# Side-chain edits in a minibinder against Deinococcus NrdI

The target is NrdI, the class Ib ribonucleoside-diphosphate reductase assembly flavoprotein from Deinococcus: MHLIVDSLTGNVRRFAQAVAQAAGGLTMQGVQEARPQEPYLLLTYTFGQGQVPASTQAFLRRHRSGLCGVVSSGSYHWGANFARAGALIAADYQVPLVAQINKSGTAADREQVLTWLRAAAAPLPQPQRTPTWTPGLN

The starting design is an 83-residue minibinder: SEVRELFFRNPPEFERAAIRLAEREAEIEEEERRIRDPREAEERRGRLFREEARRRAREGGLSDSEENVRRIVELFRLALDSA

A model of the two together, with the target as the first chain:
Amino acid sequence: MHLIVDSLTGNVRRFAQAVAQAAGGLTMQGVQEARPQEPYLLLTYTFGQGQVPASTQAFLRRHRSGLCGVVSSGSYHWGANFARAGALIAADYQVPLVAQINKSGTAADREQVLTWLRAAAAPLPQPQRTPTWTPGLN
Amino acid sequence: SEVRELFFRNPPEFERAAIRLAEREAEIEEEERRIRDPREAEERRGRLFREEARRRAREGGLSDSEENVRRIVELFRLALDSA
Repeated sequence: MHLIVDSLTGNVRRFAQAVAQAAGGLTMQGVQEARPQEPYLLLTYTFGQGQVPASTQAFLRRHRSGLCGVVSSGSYHWGANFARAGALIAADYQVPLVAQINKSGTAADREQVLTWLRAAAAPLPQPQRTPTWTPGLN
Repeated sequence: SEVRELFFRNPPEFERAAIRLAEREAEIEEEERRIRDPREAEERRGRLFREEARRRAREGGLSDSEENVRRIVELFRLALDSA
């Protein structure tokens, strides 16, 4: 799982760095240079009253298929629009909204994202042979 | 308010302006580290934000009165604080 980051003033970058380090050194790239070929978690910010950043929108148009979840930052000052960018992305792309964080987030926010990352990294179930069984026909 | 409504009426223009402000603020901060004059850096940041706020007010059809400029600056600072 890669971390893809969109951060204008550093809040999301600092949060993502702390998560990557706690997870054992996950790859971290910005939306401007990333060309993900593997599944990724998007970490972005929210502009003003809840807009998705234009740079994030452009990235997602090009790299939709790898998106596995989203984290967005915001500020409690914006009230009901707090960190709304992540909610919009999660709805539009049908992926989990993993966390909404205030500015650069808290230790609890980091643990929430780490818990999700560990679950997402779990081995996929082995392909199951199709058993042949007949429900009770008697 | 009328100023808050202006800020949200044209989101792409305010987003582009916020990006310019963030880039210029980073340049000022880098220079501050070299020069070690934090008062001058704060004054430069203040002028930067006020000039952009006046531009946004005029382009949005509001006067660039001191009150309108102050409110637009406040909205820019709040938006960038969480970006």

The target site comprises loop residues S7 to G10, T46 to Q49, Q51, P53, S75 and K103, strand residues Y45, S73 and G74, and helical residues N11, A54, H77 and W78. The binder meets it with helices 1, 2 and 4 and its C-terminal residue.

All structures and binding outcomes here are computational predictions, not measurements. Each trial is built on and compared with the working design, the best one up to that point. Edited positions always belong to the binder.

## Helices 1 and 2 and the C-terminus

Trial 1 combines R4L, L78W, L80H and D81P. R4 lies against target W78, and L78 against target H77. The backbones of L80 and D81 hydrogen-bond to target T9 and N11 respectively, and D81 forms a salt bridge with target K103. The predicted effect on binding is strongly unfavorable, and the edits are dropped. No reliable placement emerges. Proline removes both a charge and a backbone NH, making D81P a plausible cause.

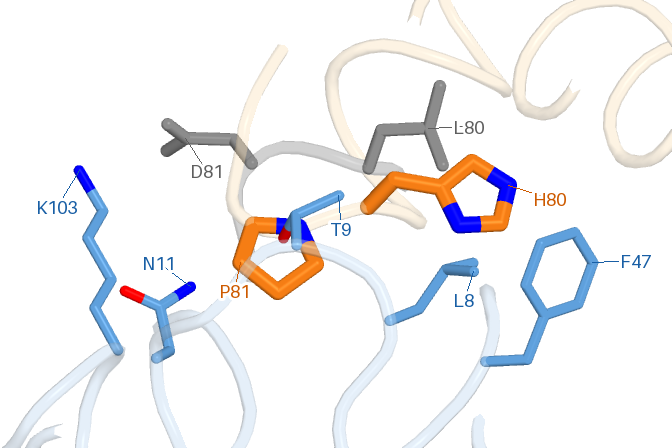
D81P and L80H near target T9, N11 and K103, with the variant overlaid on the earlier pose (old side chains gray, new ones orange, target residues blue). Throughout, dashed lines are the polar contacts of just the one model drawn; the text goes by what most predictions agree on, which may be fewer bonds.

Trial 2 makes F8R in helix 1 and A26R in helix 2. F8 touches target Q49 and W78, whereas A26 has no stable contact. Introducing the pair is expected to raise binding, and both edits enter the working design. R8 keeps only the Q49 contact, while R26 hydrogen-bonds to the backbone of target L8. Arginine's long reach to that loop may explain the gain, though the edits are not separated.

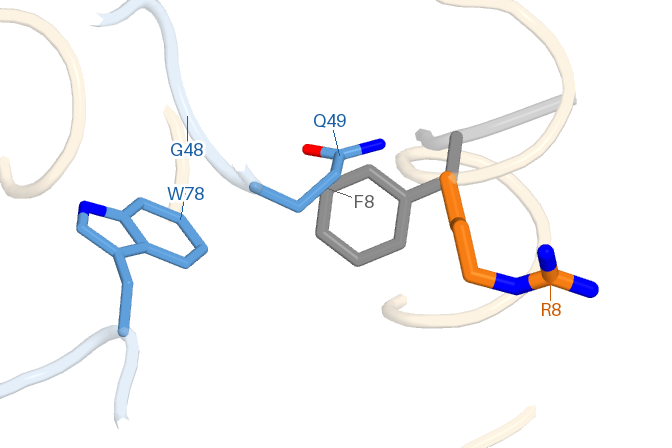
F8R beside target G48, Q49 and W78.

Trial 3 makes F14M, E15V, I19V and A83L. In helix 2, F14 and E15 rest on target F47, E15 hydrogen-bonds to the target A54 backbone, and I19 touches target L8. Terminal A83 sits against target L8 and Y45, with a backbone-to-backbone bond to L8. Predicted affinity falls sharply, and the variant is discarded. Its position on the target is unresolved. Valine cannot make the glutamate's hydrogen bond, and leucine may crowd the terminus.

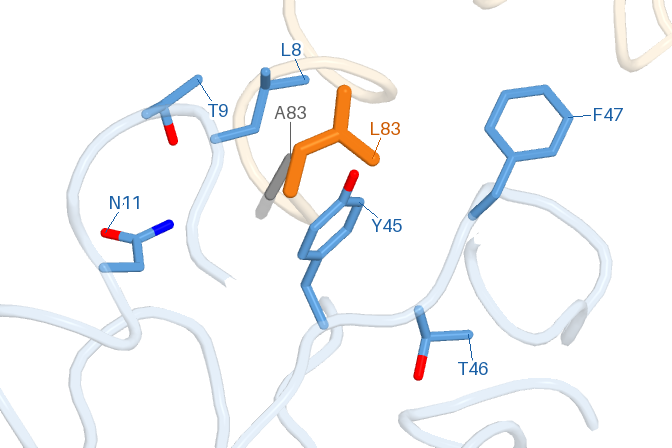
A83L among target L8, T9, Y45 and F47.

Trial 4 combines I19L, R26Q, A79E and S82A. I19 and R26 engage target L8, and A79 in helix 4 touches target F47. S82 lies against target G74 and S75, its backbone bonded to target S73. The modelled association is weaker, so the working design stands. L19 adds a contact with target F47, and E79 bonds to the target G48 backbone. However, the hydrogen bonds from positions 26 and 82 disappear, and binder F7 and F14 leave F47. These losses apparently outweigh the additions.

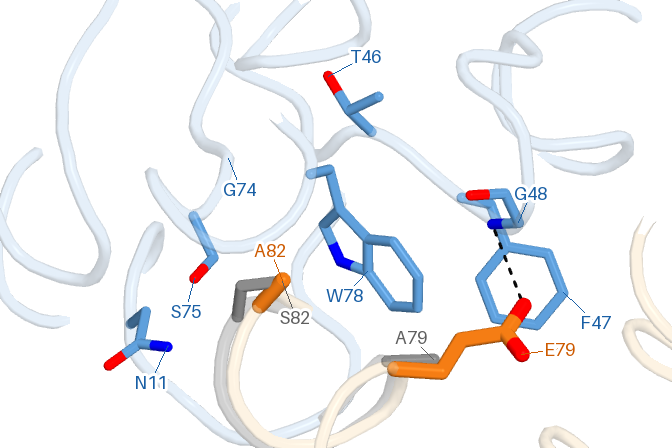
S82A and A79E near target F47, G48, G74 and S75.

Trial 5 makes R8E, L80Q and D81N. R8 touches target Q49, L80 lies against target L8 and T9, and D81 pairs with target K103. The computed effect on binding is highly unfavorable, and nothing is kept. The complex has no dependable geometry. Asparagine resembles aspartate in shape but cannot form a salt bridge, and glutamine makes position 80 polar; either could contribute.

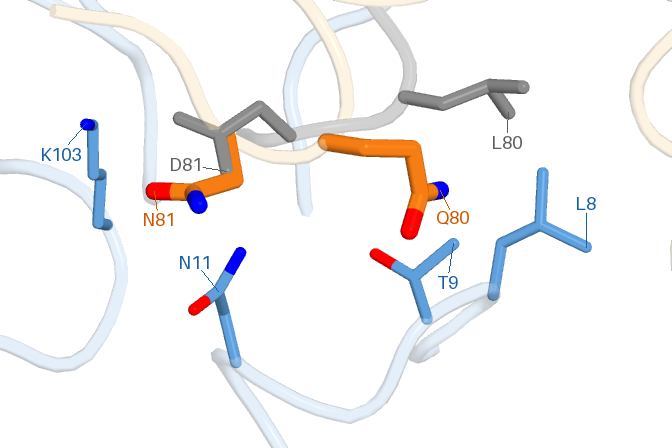
D81N and L80Q, overlaid on the earlier pose, near target L8, T9, N11 and K103.

Trial 6 introduces R8Q, I19M and A83I. R8 contacts target Q49, I19 target L8, and A83 target L8 and Y45. These edits are predicted to lower binding greatly and are set aside. New contacts cannot be assigned with confidence. As in trial 3, positions 19 and 83 both change, and a branched side chain may be too bulky for the terminal site.

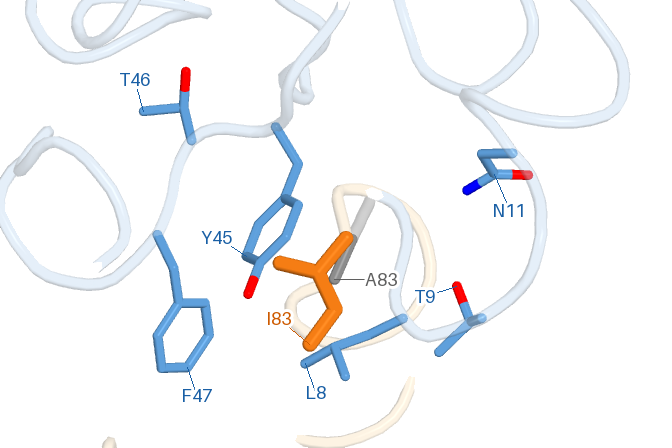
A83I near target L8, T9, Y45 and F47.

Trial 7 makes R4Y, F7T and D81S. R4 only grazes target H77 and W78, while F7 spans target F47, G48, Q49 and W78. D81 supplies the salt bridge to target K103. Predicted affinity drops steeply, and the variant is rejected. No well-defined complex results. Threonine probably cannot cover the surface that the phenyl ring does, and serine again removes the charge at 81.

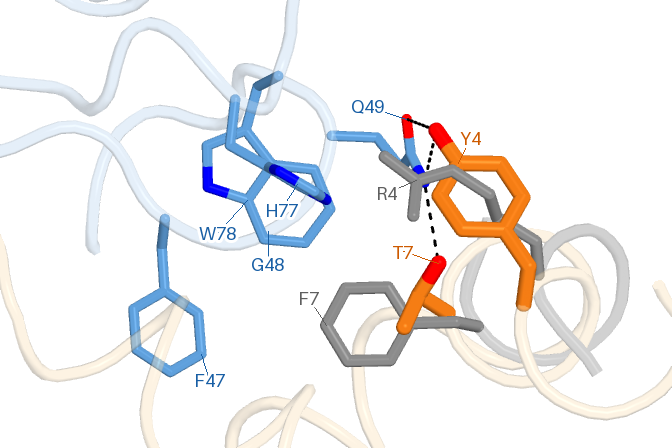
F7T and R4Y beside target F47, Q49, H77 and W78.

## The helix 2 face and its neighbors

Trial 8 pairs E15Y with A18M. Both original residues touch target F47, and E15 also bonds to the target A54 backbone. The variant's computed hold on the target is weaker, and it is not retained. Y15 keeps that bond and adds others to target Y45 and S55, while M18 reaches target L8. Binder F7, however, loses target F47. The larger side chains may disturb the fit around that ring, so added contacts need not mean a better interface.

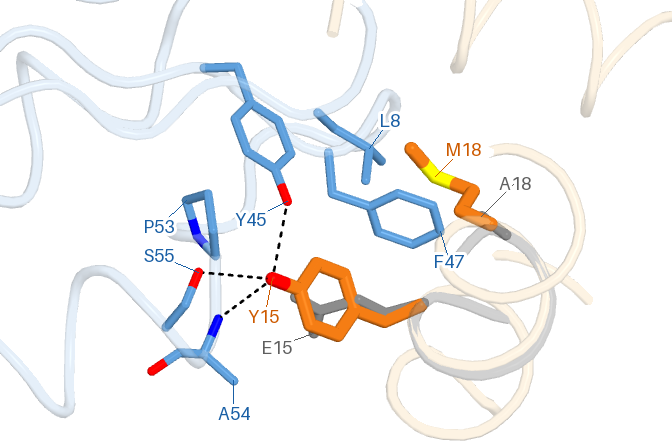
E15Y and A18M near target L8, Y45, F47, A54 and S55.

Trial 9 combines P11Q, F14M, A18L and L80Y. P11 brushes target F47 and Q51, F14 and A18 meet target F47, and L80 rests on target L8 and T9. The expected effect on binding is severely unfavorable, and all four edits are dropped. The binder finds no convincing placement. Extra bulk at 18 or 80 may be responsible, as may the loss of the ring at 14.

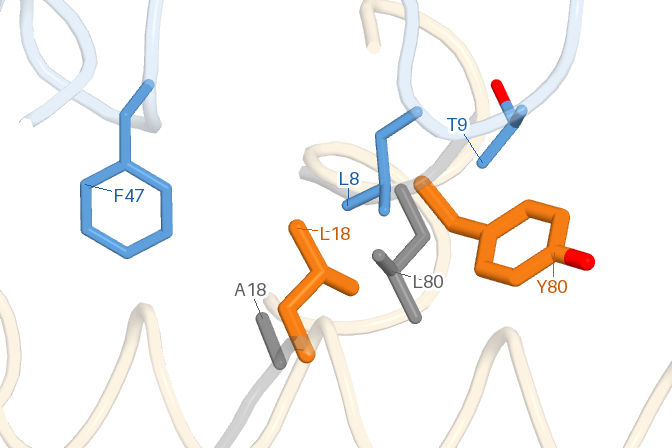
L80Y and A18L beside target L8, T9 and F47.

Trial 10 makes P11T, R36G and S82A. P11 has only marginal contact with target F47 and Q51, and R36, in a loop, has no steady partner. S82 adjoins target S73, G74 and S75. Introducing these edits is predicted to raise binding, and all three are carried forward. T11 settles against target F47 and Q51, a possible source of the gain, while G36 makes no lasting contact. A82 keeps the backbone bond to target S73, so the serine hydroxyl appears dispensable, and alanine alone does not explain that bond's loss in trial 4.

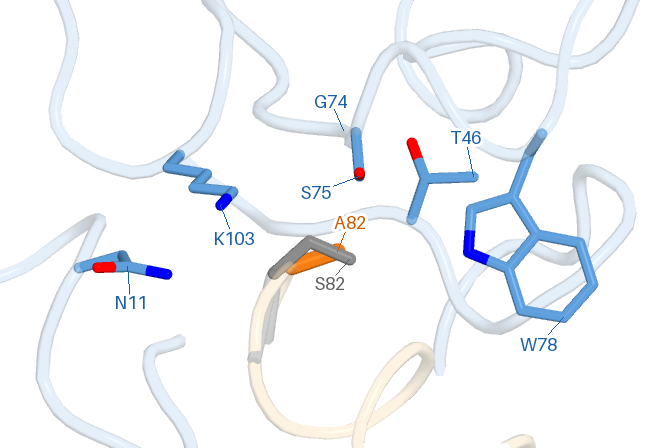
S82A near target G74, S75 and W78.

Trial 11 makes F7L, I19V and A22K. F7 covers target F47 to Q49 and W78, while I19 and A22 touch target L8. Predicted affinity goes down, and the working design is unchanged. V19 and K22 still meet target L8, and K22 adds target T9, but L7 retains only target W78. This suggests that a broad aromatic ring bridges the two parts of the surface better than leucine.

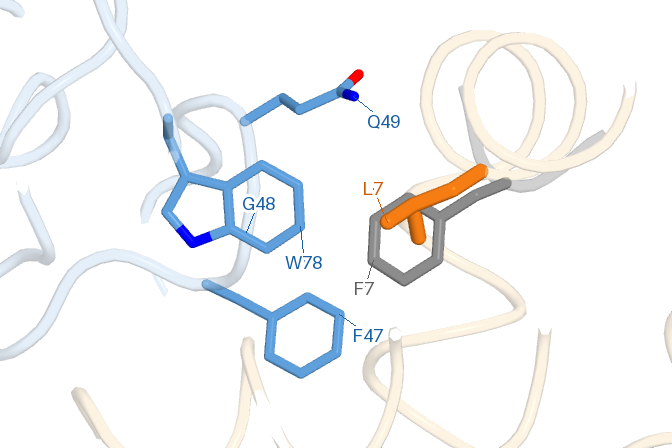
F7L beside target F47, G48, Q49 and W78.

## Helix 4, the terminus and peripheral positions

Trial 12 introduces L80A, A82S and A83Q. Through their backbones, L80 bonds to target T9, A82 to target S73, and A83 to target L8 and T9. The modelled association is far weaker, and the edits are abandoned. The binding geometry is uncertain. Serine at 82 was tolerated earlier, so the likelier causes are lost leucine contacts at 80 or excess size at 83.

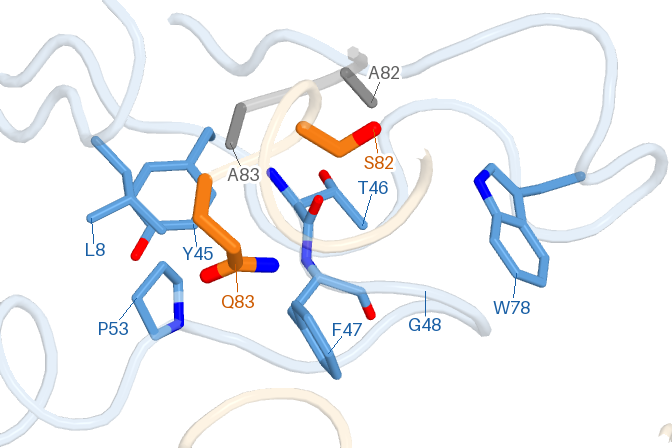
A83Q and A82S, overlaid on the earlier pose, near target L8, Y45, F47 and W78.

Trial 13 combines R4N, E15T and L80K. R4 skims target Q49 and W78, E15 engages target F47 and A54, and L80 lies along target L8 and T9. The predicted effect on binding is very unfavorable, and none is adopted. No trustworthy pose is obtained. Threonine may be too short to reach the target A54 backbone, and lysine puts a charge beside nonpolar target L8.

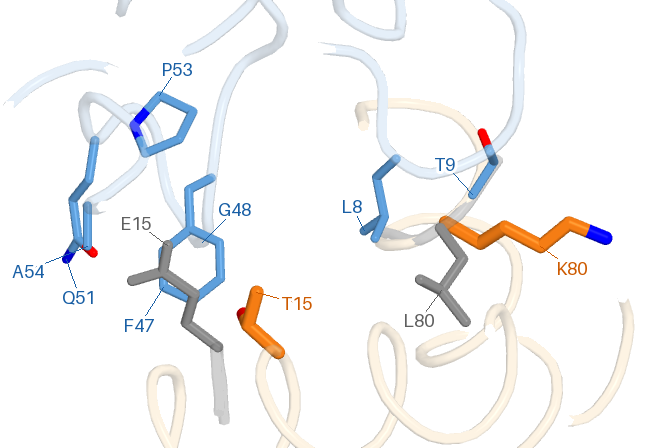
E15T and L80K near target L8, T9, F47 and A54.

Trial 14 makes R8F, I72V, A82S and A83F. R8 touches target Q49, and I72 has no regular contact. A82 borders target G74 and S75, and A83 borders target L8 and Y45. Introducing the set is expected to lower binding drastically, so it is discarded. The interface cannot be reliably modelled. Two edits restore starting residues and I72V is conservative, which points tentatively to the large ring at 83.

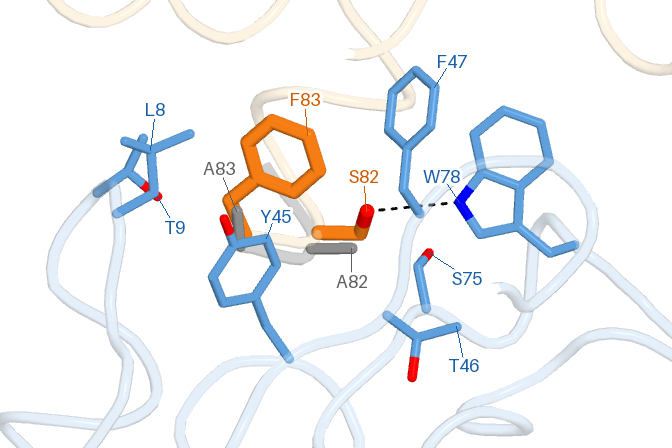
A83F and A82S among target L8, Y45, F47 and S75.

Trial 15 makes R4L, L21I and D81E. R4 is barely in reach of target Q49 and W78, and L21 has no stable partner. D81 bonds to target N11 through its backbone and pairs with target K103. Predicted affinity goes up, and all three edits join the working design. E81 preserves both interactions and adds hydrogen bonds to target S75 and H77, while A82 moves against target S73. L4 and I21 make no steady contact, so the longer acid is the likeliest contributor.

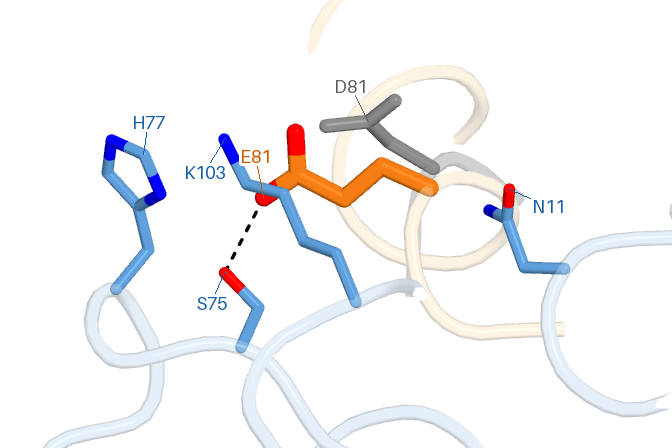
D81E with target N11, S75, H77 and K103.

Trial 16 combines G46A in helix 3 with E66P, I72L and A79I in helix 4. Only A79 has a consistent partner, target F47. The modelled association is stronger, and all four edits are kept. I79 touches both target F47 and W78. Binder L75 gains target W78, and A82 shifts its packing from target S73 to S75, while F14 and A18 lose target F47. Isoleucine probably fills nonpolar space between the two rings, although the other edits, still out of contact, could act through the fold.

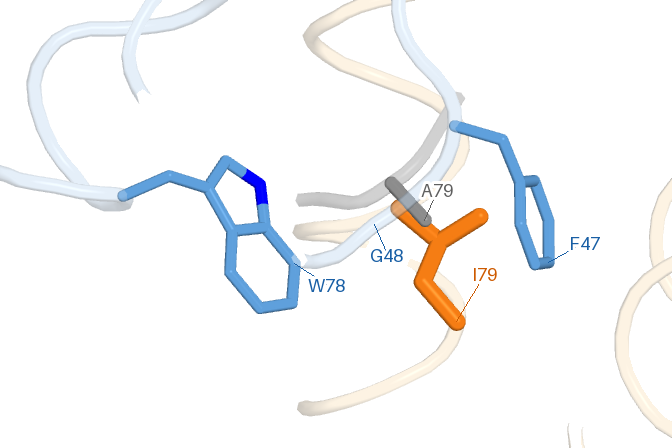
A79I near target F47, G48 and W78.

Trial 17 makes I19V, L80V, A82F and A83R. I19 touches target L8, and L80 target T9. A82 lies against target G74 and S75, and A83 against target L8 and Y45. The computed effect on binding is strongly unfavorable, and the edits are dropped. No credible arrangement emerges. Two large side chains at the terminus may keep its backbone from reaching the target.

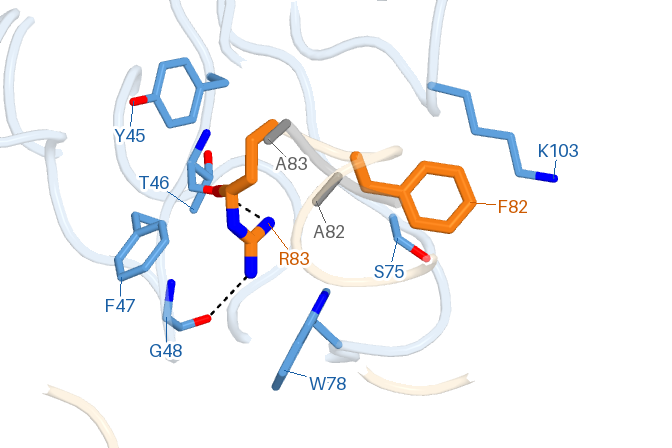
A83R and A82F near target Y45, F47, S75 and W78.

## The complex and the site's preferences

The best design overall comes from trial 16, with a confidently modelled interface and far better predicted binding than the start: SEVLELFRRNTPEFERAAIRIAEREREIEEEERRIGDPREAEERRARLFREEARRRAREGGLSDSPENVRRLVELFRLILEAA

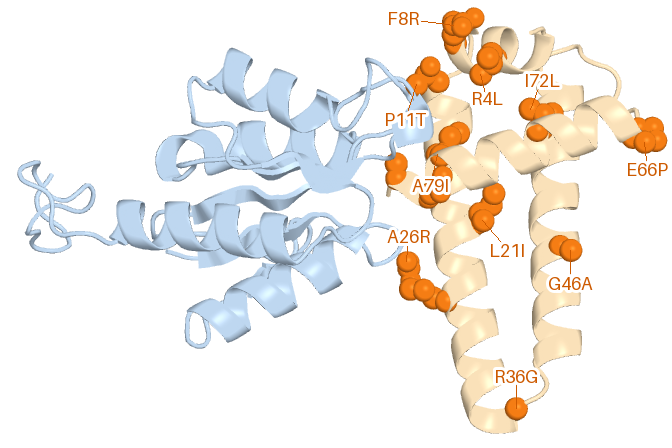
The final complex, with the target pale blue, the binder pale orange and side chains that differ from the start as orange spheres.

The predictions favor a binder whose residues 80 to 83 make backbone hydrogen bonds to target L8, T9, N11 and S73. They favor leucine at 80, an acid at 81 for target K103 (preferably glutamate, which also reaches target S75 and H77), a small residue at 82 and alanine at 83. Every variant that replaces L80, neutralizes 81 or enlarges 83 loses a reliable pose, although each carries other edits too.

Around target F47 and W78, the predictions favor nonpolar cover from binder F7 and I79, supported by L75 and L78. On helix 2, they favor T11 against target F47, E15 bonded to the target A54 backbone, I19 and A22 against target L8, and R26 reaching that residue's backbone. They argue against shrinking the ring at 7, adding bulk at 15 and 18, or crowding the C-terminus.